# Designing a minibinder for an HTH hxlR-type domain-containing protein

The target is an HTH hxlR-type domain-containing protein.

Target sequence: MLPSHTNFPDEMPDPNINGCRATREILDRIGDKWSLYIIASLAKGTMRFNELRRGIDGISQRMLTLTLRGLERDGLVSRTMYPTIPPRVDYELTELGQTLLVPVMALVSWADNKQLAIAEAHERFDKRSDIN

Starting binder sequence: SDEDTLEDIEDLVELDESDEQALRNLAALLEELKAMPKTERNFQIVKTLIDLIKEKFPDLKDPRLSELIAEYERLKREAQQ

Predicted complex (target, then binder):
């Protein structure tokens, strides 16, 4: 039981309380820079693990593996193993993952168009911090 | 390169959430090994997969693992004759 001084007089009238948590978890994954880089890379087509790793500056093997696992679990990326020697593993966007490209490319486009404005804001902020 | 090969094998084992898929992958690689040149490098690639499967699933008691390892050792012994 909650103590009497726990004040929740308004139940959140959210018909999607569980949906809100599930949505936040998806947004947390998509908001991870590694997930965005992987999705953008796979827009070009199927890629091997090593191609993804070399194409994404600074990603470690462990981080790439963990991020791909999450994307696969979310149904955004599919993984196909070919039993060659050495074995070959290919990654590609699923049909669901393809639908994510629209918002991702919109964010990329925004970032491209606002680079100068953001750089100017950084400079103004940094000057204020140094002077003060 | 050999570093890329190791990373691909490690990724394969790490991403397999079940021992069933890991055993299927090993069986598929053994079948491919039969059709390929029996070089030390090719045997080492398959051995690395076996070792990583054992490391990830240390309590695996499925007799298929033992059977697949025995087949690997048979192929290696035959290639050394």
């Amino acid at each position: 039981m909650l103590p009497s001084h726990t004040n929740f007089p308004d139940e959140m009238p959210d018909p999607n309380i569980n949906g809100c948590r599930a949505t936040r978890e998806i947004l947390d994954r998509i908001g991870d820079k590694w997930s965005l880089y992987i999705i953008a890379s796979l827009a070009k087509g199927t890629m091997r693990f090593n191609e993804l790793r070399r194409g994404i500056d600074g990603i470690s093997q462990r981080m790439l593996t963990l991020t791909l696992r999450g994307l696969e679990r979310d149904g955004l990326v599919s993984r196909t193993m070919y039993p060659t020697i050495p074995p070959r593993v290919d990654y590609e966007l699923t049909e669901l993952g393809q639908t994510l490209l629209v918002p991702v490319m919109a964010l990329v486009s925004w970032a491209d168009n606002k680079q100068l404005a953001i750089a100017e804001a950084h400079e103004r902020f940094d000057k204020r911090s140094d002077i003060n | 390169s050999d570093e890329d090969t190791l990373e691909d094998i490690e990724d394969l084992v790490e991403l397999d959430e079940s021992d069933e898929q890991a055993l299927r992958n090993l069986a598929a690689l053994l079948e491919e090994l039969k059709a390929m040149p029996k070089t030390e490098r090719n045997f080492q690639i398959v051995k690395t997969l076996i070792d990583l499967i054992k490391e990830k699933f240390p309590d695996l008691k499925d007799p298929r693992l033992s059977e697949l390892i025995a087949e690997y050792e048979r192929l290696k012994r035959e290639a050394q004759q």

The structures are predictions, and each binding outcome is computed from their interfaces rather than measured.

## Around the target's I85 loop

Is there any binding benefit from E32Y in the binder?

Prediction: None; it is expected to be a large liability. In the starting design, which is the current lead, E32 sits on helix 2 against the target's loop residues P83, T84 and I85. The tyrosine variant cannot be placed reliably on the target, so its contacts are unknown. A broad, rigid ring may fit this loop less easily than a flexible glutamate.

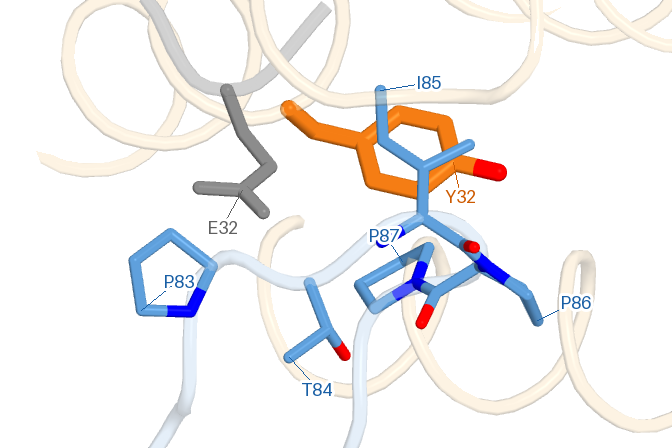
E32Y laid onto the earlier pose beside target P83, T84 and I85, with the old side chain gray, the new one orange and target residues blue. Only one of the repeated predictions is pictured each time, with dashes for its possible hydrogen bonds; some don't hold up in repeat predictions, and the text doesn't count them.

What is the call on M36F: keep, cut, or indifferent?

Prediction: Cut; computed binding worsens. M36 lies in a binder loop and rests against target I85. Phenylalanine is also hydrophobic, yet it yields no dependable model of the complex. Methionine can bend around a branched neighbour such as isoleucine, and that flexibility may be what the ring lacks.

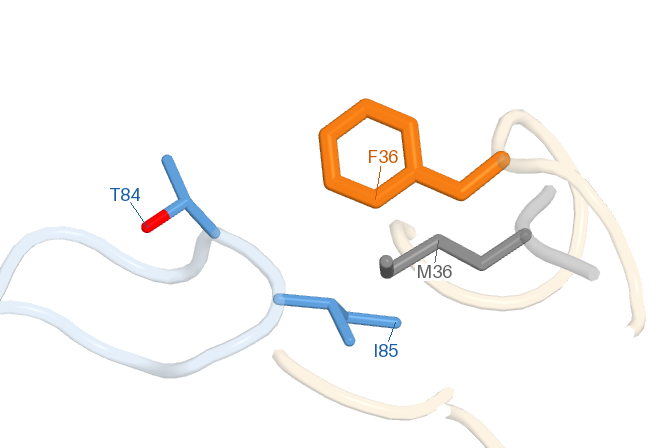
M36F beside target T84 and I85.

With D11L/E32L, does the binder become less sticky toward the target?

Prediction: Yes, it is modelled as far less sticky. Binder D11, on helix 1, touches target F49 and hydrogen-bonds to target Y91, while binder E32 lies along the I85 loop. Leucine cannot make that hydrogen bond, and the pair of changes removes two negative charges facing an arginine-rich site. The variant has no clear docking position, and the loss cannot be assigned to either change alone.

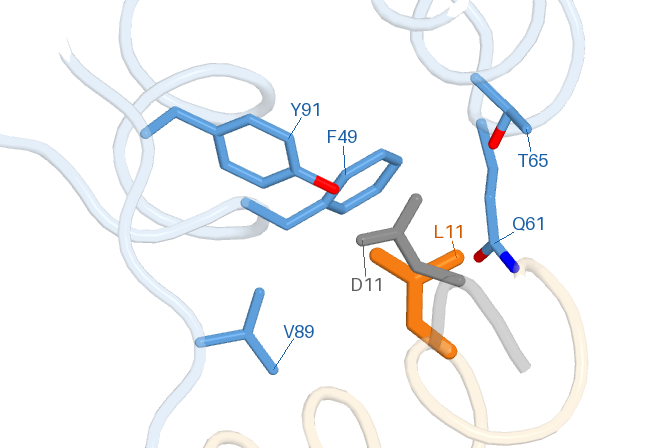
D11L among target F49, Q61, T65, V89 and Y91.

Does L33F bring any binding benefit?

Prediction: None; it is a predicted liability. L33, on the binder's helix 2, is one of several side chains surrounding target I85. With phenylalanine there, the bound arrangement becomes uncertain. As at binder position 36, a ring may crowd a space that already suits an aliphatic side chain.

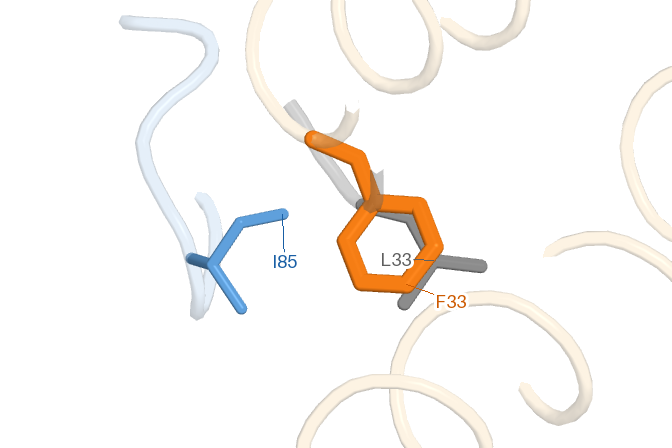
L33F next to target I85.

Is E32L/R41M one to keep, one to cut, or a matter of indifference?

Prediction: Cut; modelled binding worsens sharply. Binder E32 contacts the target's loop from P83 to I85, whereas R41, on the binder's helix 3, only grazes target P86. No trustworthy complex emerges after the changes. Suspicion falls on position 32, since every variant altering it fares badly, but E32L is not tested alone and R41M could contribute.

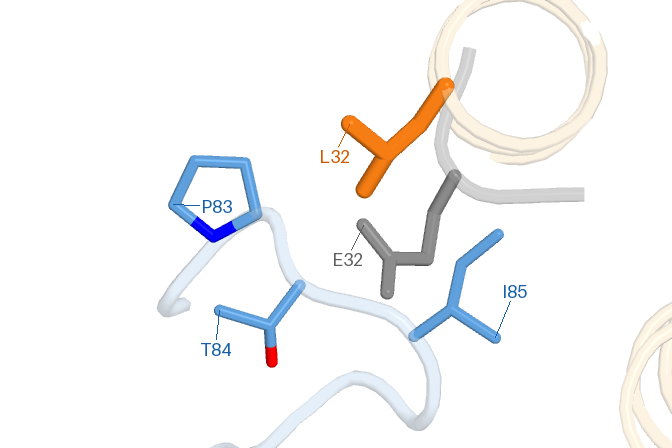
E32L beside target P83, T84 and I85.

## Along the binder's helix 1

Does L12E make the binder less sticky toward the target?

Prediction: Yes, it is expected to be much less sticky. Binder L12 nestles against target M81, P87 and V89, and makes a backbone hydrogen bond with target R79. The glutamate variant finds no convincing position. The likely problem is the cost of drawing a charged group out of water and onto a nonpolar patch.

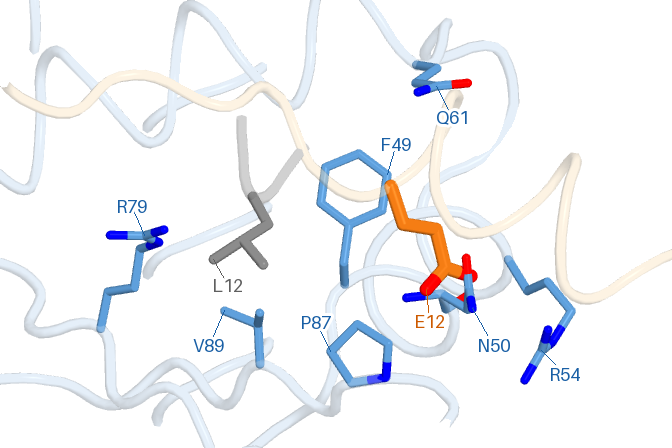
L12E laid onto the earlier pose, with target residues including F49, R79, P87 and V89.

Any binding benefit from T5V?

Prediction: No computed benefit and no harm, so T5 stays. Threonine and valine have similar branched shapes, and either one at this early helix 1 position leans on target P86. Elsewhere, binder E32 loses its contact with target P83 at no evident cost. The threonine hydroxyl appears to add little here.

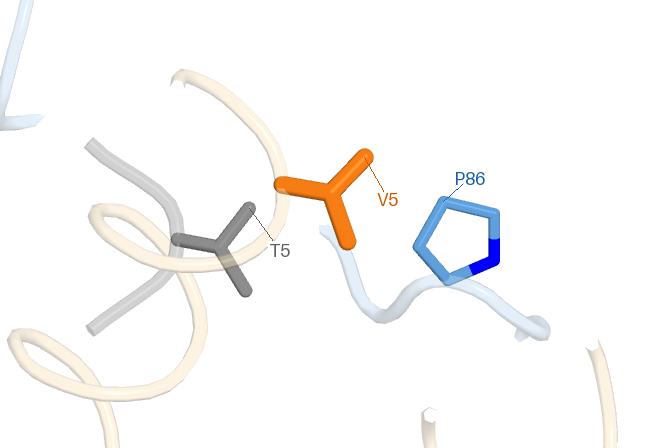
T5V against target P86.

Keep, cut, or indifferent: what is the call on L12F/L15I?

Prediction: Keep; predicted binding improves, and this variant becomes the current lead. Binder F12 retains leucine's contacts with target M81, P87 and V89 and also reaches P83, though the backbone hydrogen bond with target R79 disappears. At the end of helix 1, binder L15 touches target T65, R69, R79 and Y91, whereas I15 touches only R79.

The neighbours adjust too. Binder D8 now lies against target N50 and hydrogen-bonds to its backbone. Binder D4 and E14 lose backbone hydrogen bonds with target N50 and R69 respectively, and binder D16 loses its salt bridge to target R79. Fuller coverage of the nonpolar patch by the ring could explain the gain, but the two changes are not separated.

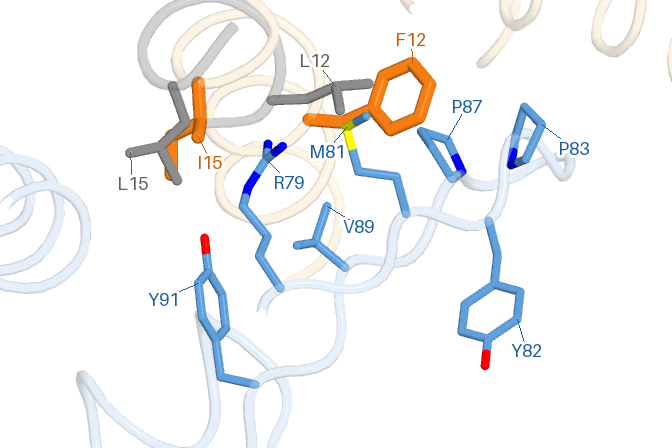
L12F/L15I with target R79, M81, P83, P87, V89 and Y91.

With D4L, does the binder lose stickiness toward the target?

Prediction: Yes, the computed loss is large. Near the start of helix 1, binder D4 sits against target N50 and R54 and forms a salt bridge with the arginine. Leucine has no charge to offer, and the variant's placement is unresolved. This polar spot seems to need an acidic partner.

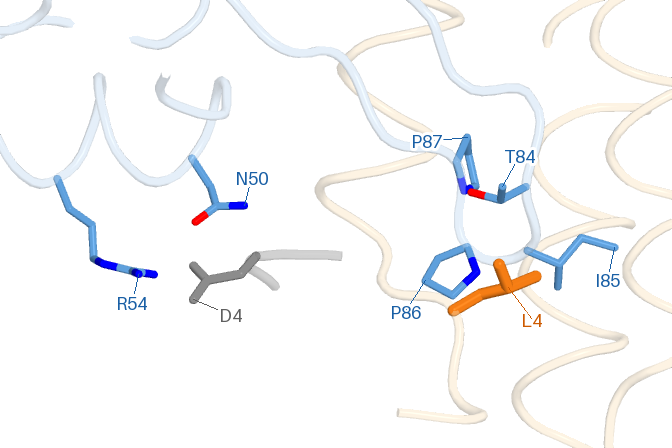
D4L laid onto the earlier pose, with target N50, R54 and the loop from T84 to P87.

## Polar side chains across the interface

Is there a binding benefit from N42M?

Prediction: None; it is modelled as a serious liability. N42, on the binder's helix 3, touches target I85. Methionine might seem a natural partner for isoleucine, but the variant gives no reliable bound structure. The contacts do not explain why, although the longer side chain may simply lack room.

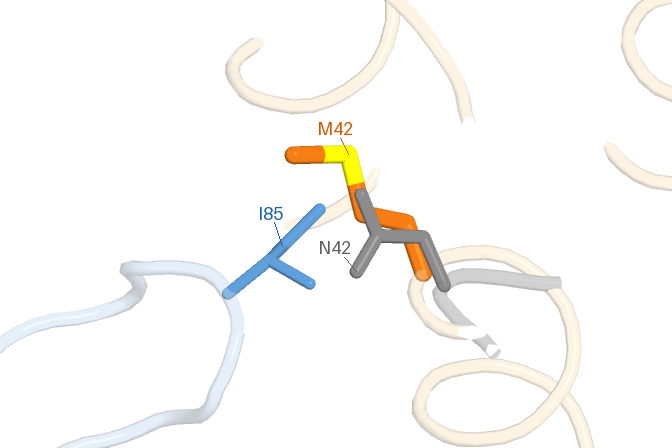
N42M near target I85.

What is the verdict on E17L: keep, cut, or indifferent?

Prediction: Cut; binding is expected to worsen. E17, in the binder loop after helix 1, forms a salt bridge with target R69, while L17 makes no lasting contact. Binder D11 and D16 gain salt bridges to target R79, and binder I15 meets target R69. However, binder D11 stops packing against target Y91, and binder F12 loses target P83 and V89. The new interactions apparently fail to make up for the lost bridge and looser packing.

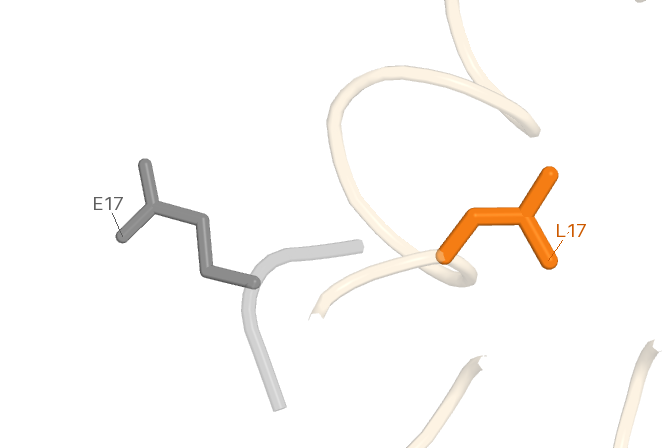
E17L with the old binder laid onto the new pose and no target residue near enough to draw.

Does the D8Y variant stick less well to the target?

Prediction: Yes, it is predicted to stick far less well. Binder D8, on helix 1, forms a salt bridge with target R48 and hydrogen-bonds to both the backbone and side chain of target N50. With tyrosine, no credible docking emerges. A bulky neutral ring probably cannot reproduce the network around a short carboxylate.

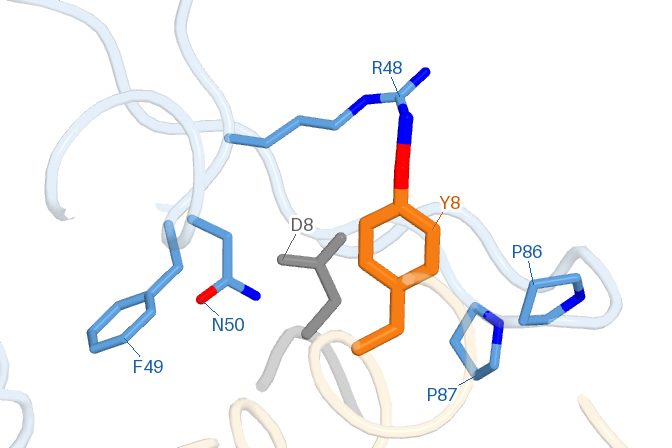
D8Y with target R48, F49, N50, P86 and P87.

## The target's M81 and P83 surface

Does binding benefit from F12M?

Prediction: No; the change is a major computed liability. Binder F12 spans target M81, P83, P87 and V89, and replacing it with methionine leaves the complex poorly defined. Hydrophobicity alone seems insufficient: a slender, flexible chain may cover this patch less well than a ring or a branched leucine.

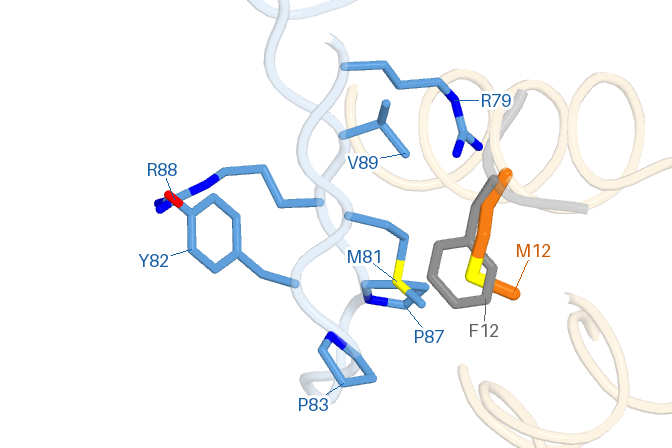
F12M among target residues including M81, P83, P87 and V89.

How about L29V: keep, cut, or indifferent?

Prediction: Keep; modelled binding improves, and V29 joins F12 and I15 in the current lead. On the binder's helix 2, L29 touches only target P83, while V29 touches both P83 and I85. Binder L33 also gains contact with target I85, although binder I9 loses target P87. The smaller side chain may let the target's loop settle more snugly against helix 2.

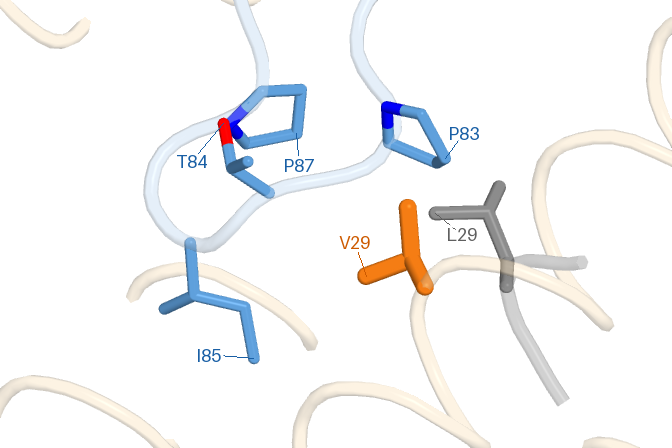
L29V beside target P83, T84, I85 and P87.

With N25Y/M36V, is the binder less sticky toward the target?

Prediction: Yes, a steep drop is expected. Binder N25, on helix 2, just brushes target M81 and P83, and binder M36 rests on target I85. The variant's position is too uncertain to give new contacts. Tyrosine could crowd the first site, or valine could fall short of the second, and this pairing cannot distinguish the two.

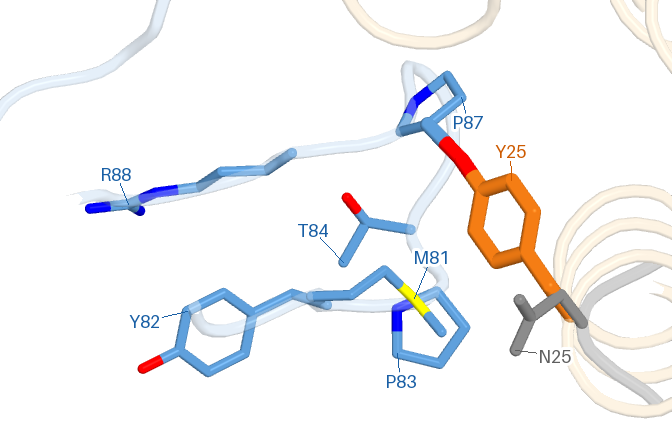
N25Y near target residues including M81, Y82 and P83.

Any binding benefit from F12R?

Prediction: None; it is a severe predicted liability. Arginine replaces the binder ring that covers target M81, P83, P87 and V89, and no well-supported complex results. Together with L12E, this suggests that the patch tolerates neither sign of charge.

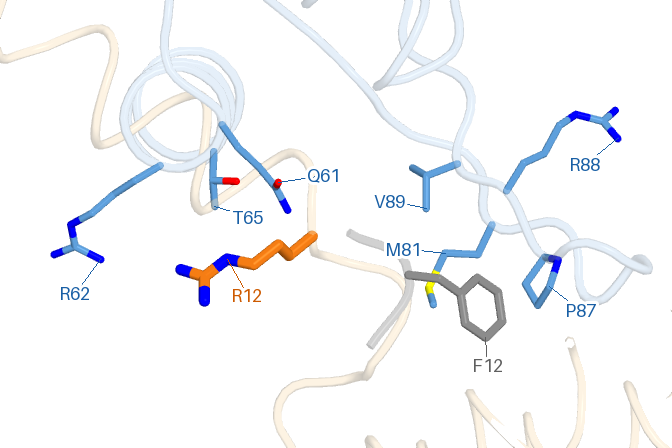
F12R laid onto the earlier pose, with target residues including M81, P87, R88 and V89.

## The two ends of the binder's helix 1

What is the call on I15N: keep, cut, or indifferent?

Prediction: Keep; computed binding improves, and the current lead now carries F12, N15 and V29. Just before this change, binder I15 lies against target R79, M81 and V89. Asparagine preserves those contacts and adds hydrogen bonds to target R79 and Y91. Binder F12 also reaches target Y82, and binder E17 gains a salt bridge to target R79. A small amide seems well suited to this border between nonpolar surface and polar groups.

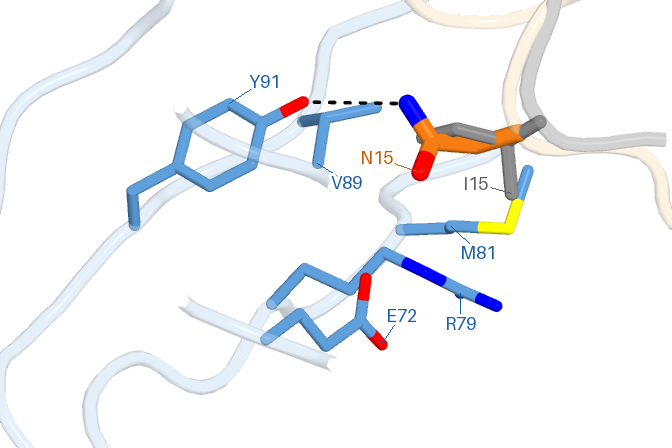
I15N with target E72, R79, M81, V89 and Y91.

Does D4E leave the binder less sticky toward the target?

Prediction: No, it is modelled as about equally sticky, so D4 stays. Like aspartate, glutamate rests against target N50 and R54 and forms the salt bridge with R54. Set beside D4L, this suggests that charge matters more here than exact length.

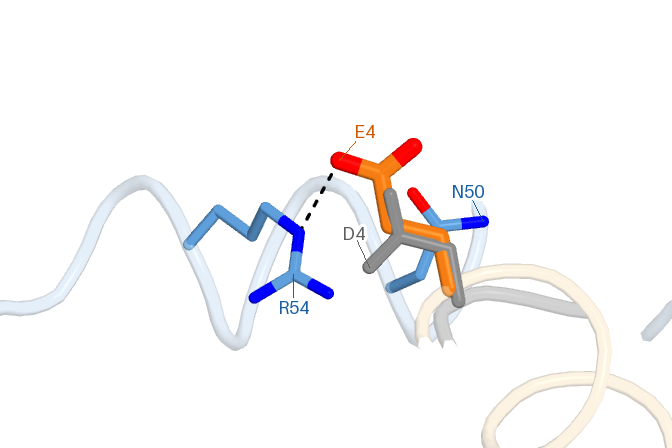
D4E beside target N50 and R54.

Is there any binding benefit from D4L/N15Y?

Prediction: None; the pair is expected to be a large liability, and the current lead stands. Binder position 4 gives up target N50 and the R54 salt bridge, touching target P86 instead. Binder Y15 lies against target L68, R69, E72, R79 and Y91, leaving M81 and V89 and trading asparagine's hydrogen bonds for one to target E72.

Elsewhere, binder E17 gains a salt bridge to target R69, and binder N25 meets target M81. Binder T5, D11 and F12 lose packing against target P86, Y91 and Y82 respectively. D4L alone is very damaging in an earlier lead and may account for the drop, so tyrosine's own effect remains unknown.

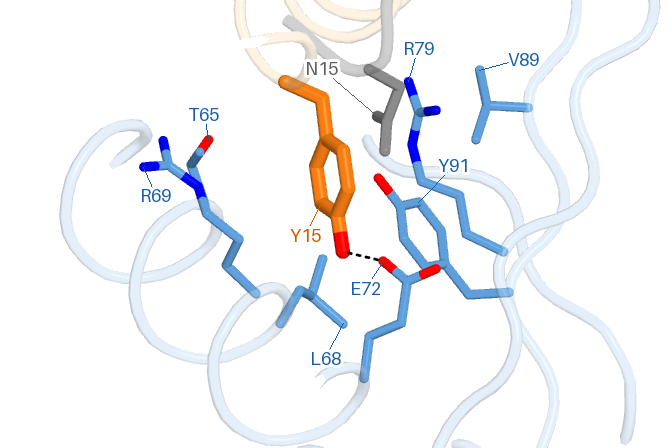
N15Y among target residues including L68, R69, E72, R79 and Y91.

## The whole interface

The best design differs from the start by L12F/L15N/L29V. It is predicted to bind far better than the starting binder, with a confidently modelled interface.

Final binder sequence: SDEDTLEDIEDFVENDESDEQALRNLAAVLEELKAMPKTERNFQIVKTLIDLIKEKFPDLKDPRLSELIAEYERLKREAQQ

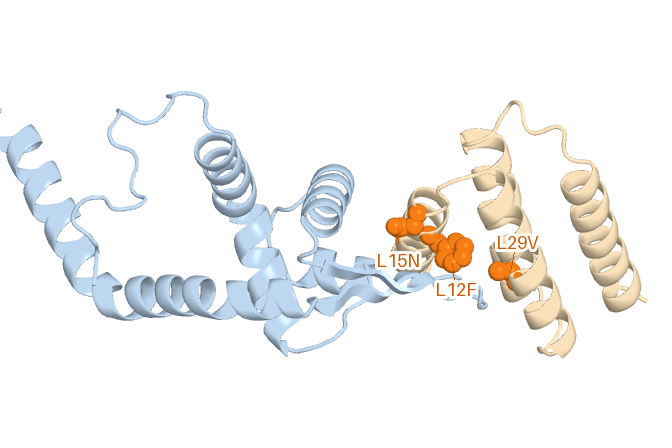
The final complex, with the target pale blue, the binder pale orange and side chains that differ from the start as orange spheres.

On the binder's helix 1, the predictions favor phenylalanine at position 12, covering the target patch around M81, P83, P87 and V89, and asparagine at 15, hydrogen-bonding to target R79 and Y91. They also favor acidic residues nearby: aspartate or glutamate at binder position 4 for target R54, aspartate at 8 for target R48 and N50, and glutamate at loop position 17 for target R69 or R79. Binder E7, E10, D11 and E14 add polar contacts, though none is tested alone.

Around target I85, the predictions favor a close fit without added bulk. Valine suits binder position 29, with E32, L33, M36 and N42 retained, and the untested binder residues I45 and V46 complete the pocket.

The changes they disfavor are a charge or methionine at binder position 12, nonpolar or aromatic replacements for the acids at 4, 8 and 17, aromatic rings at 32, 33 or 36, and methionine at 42.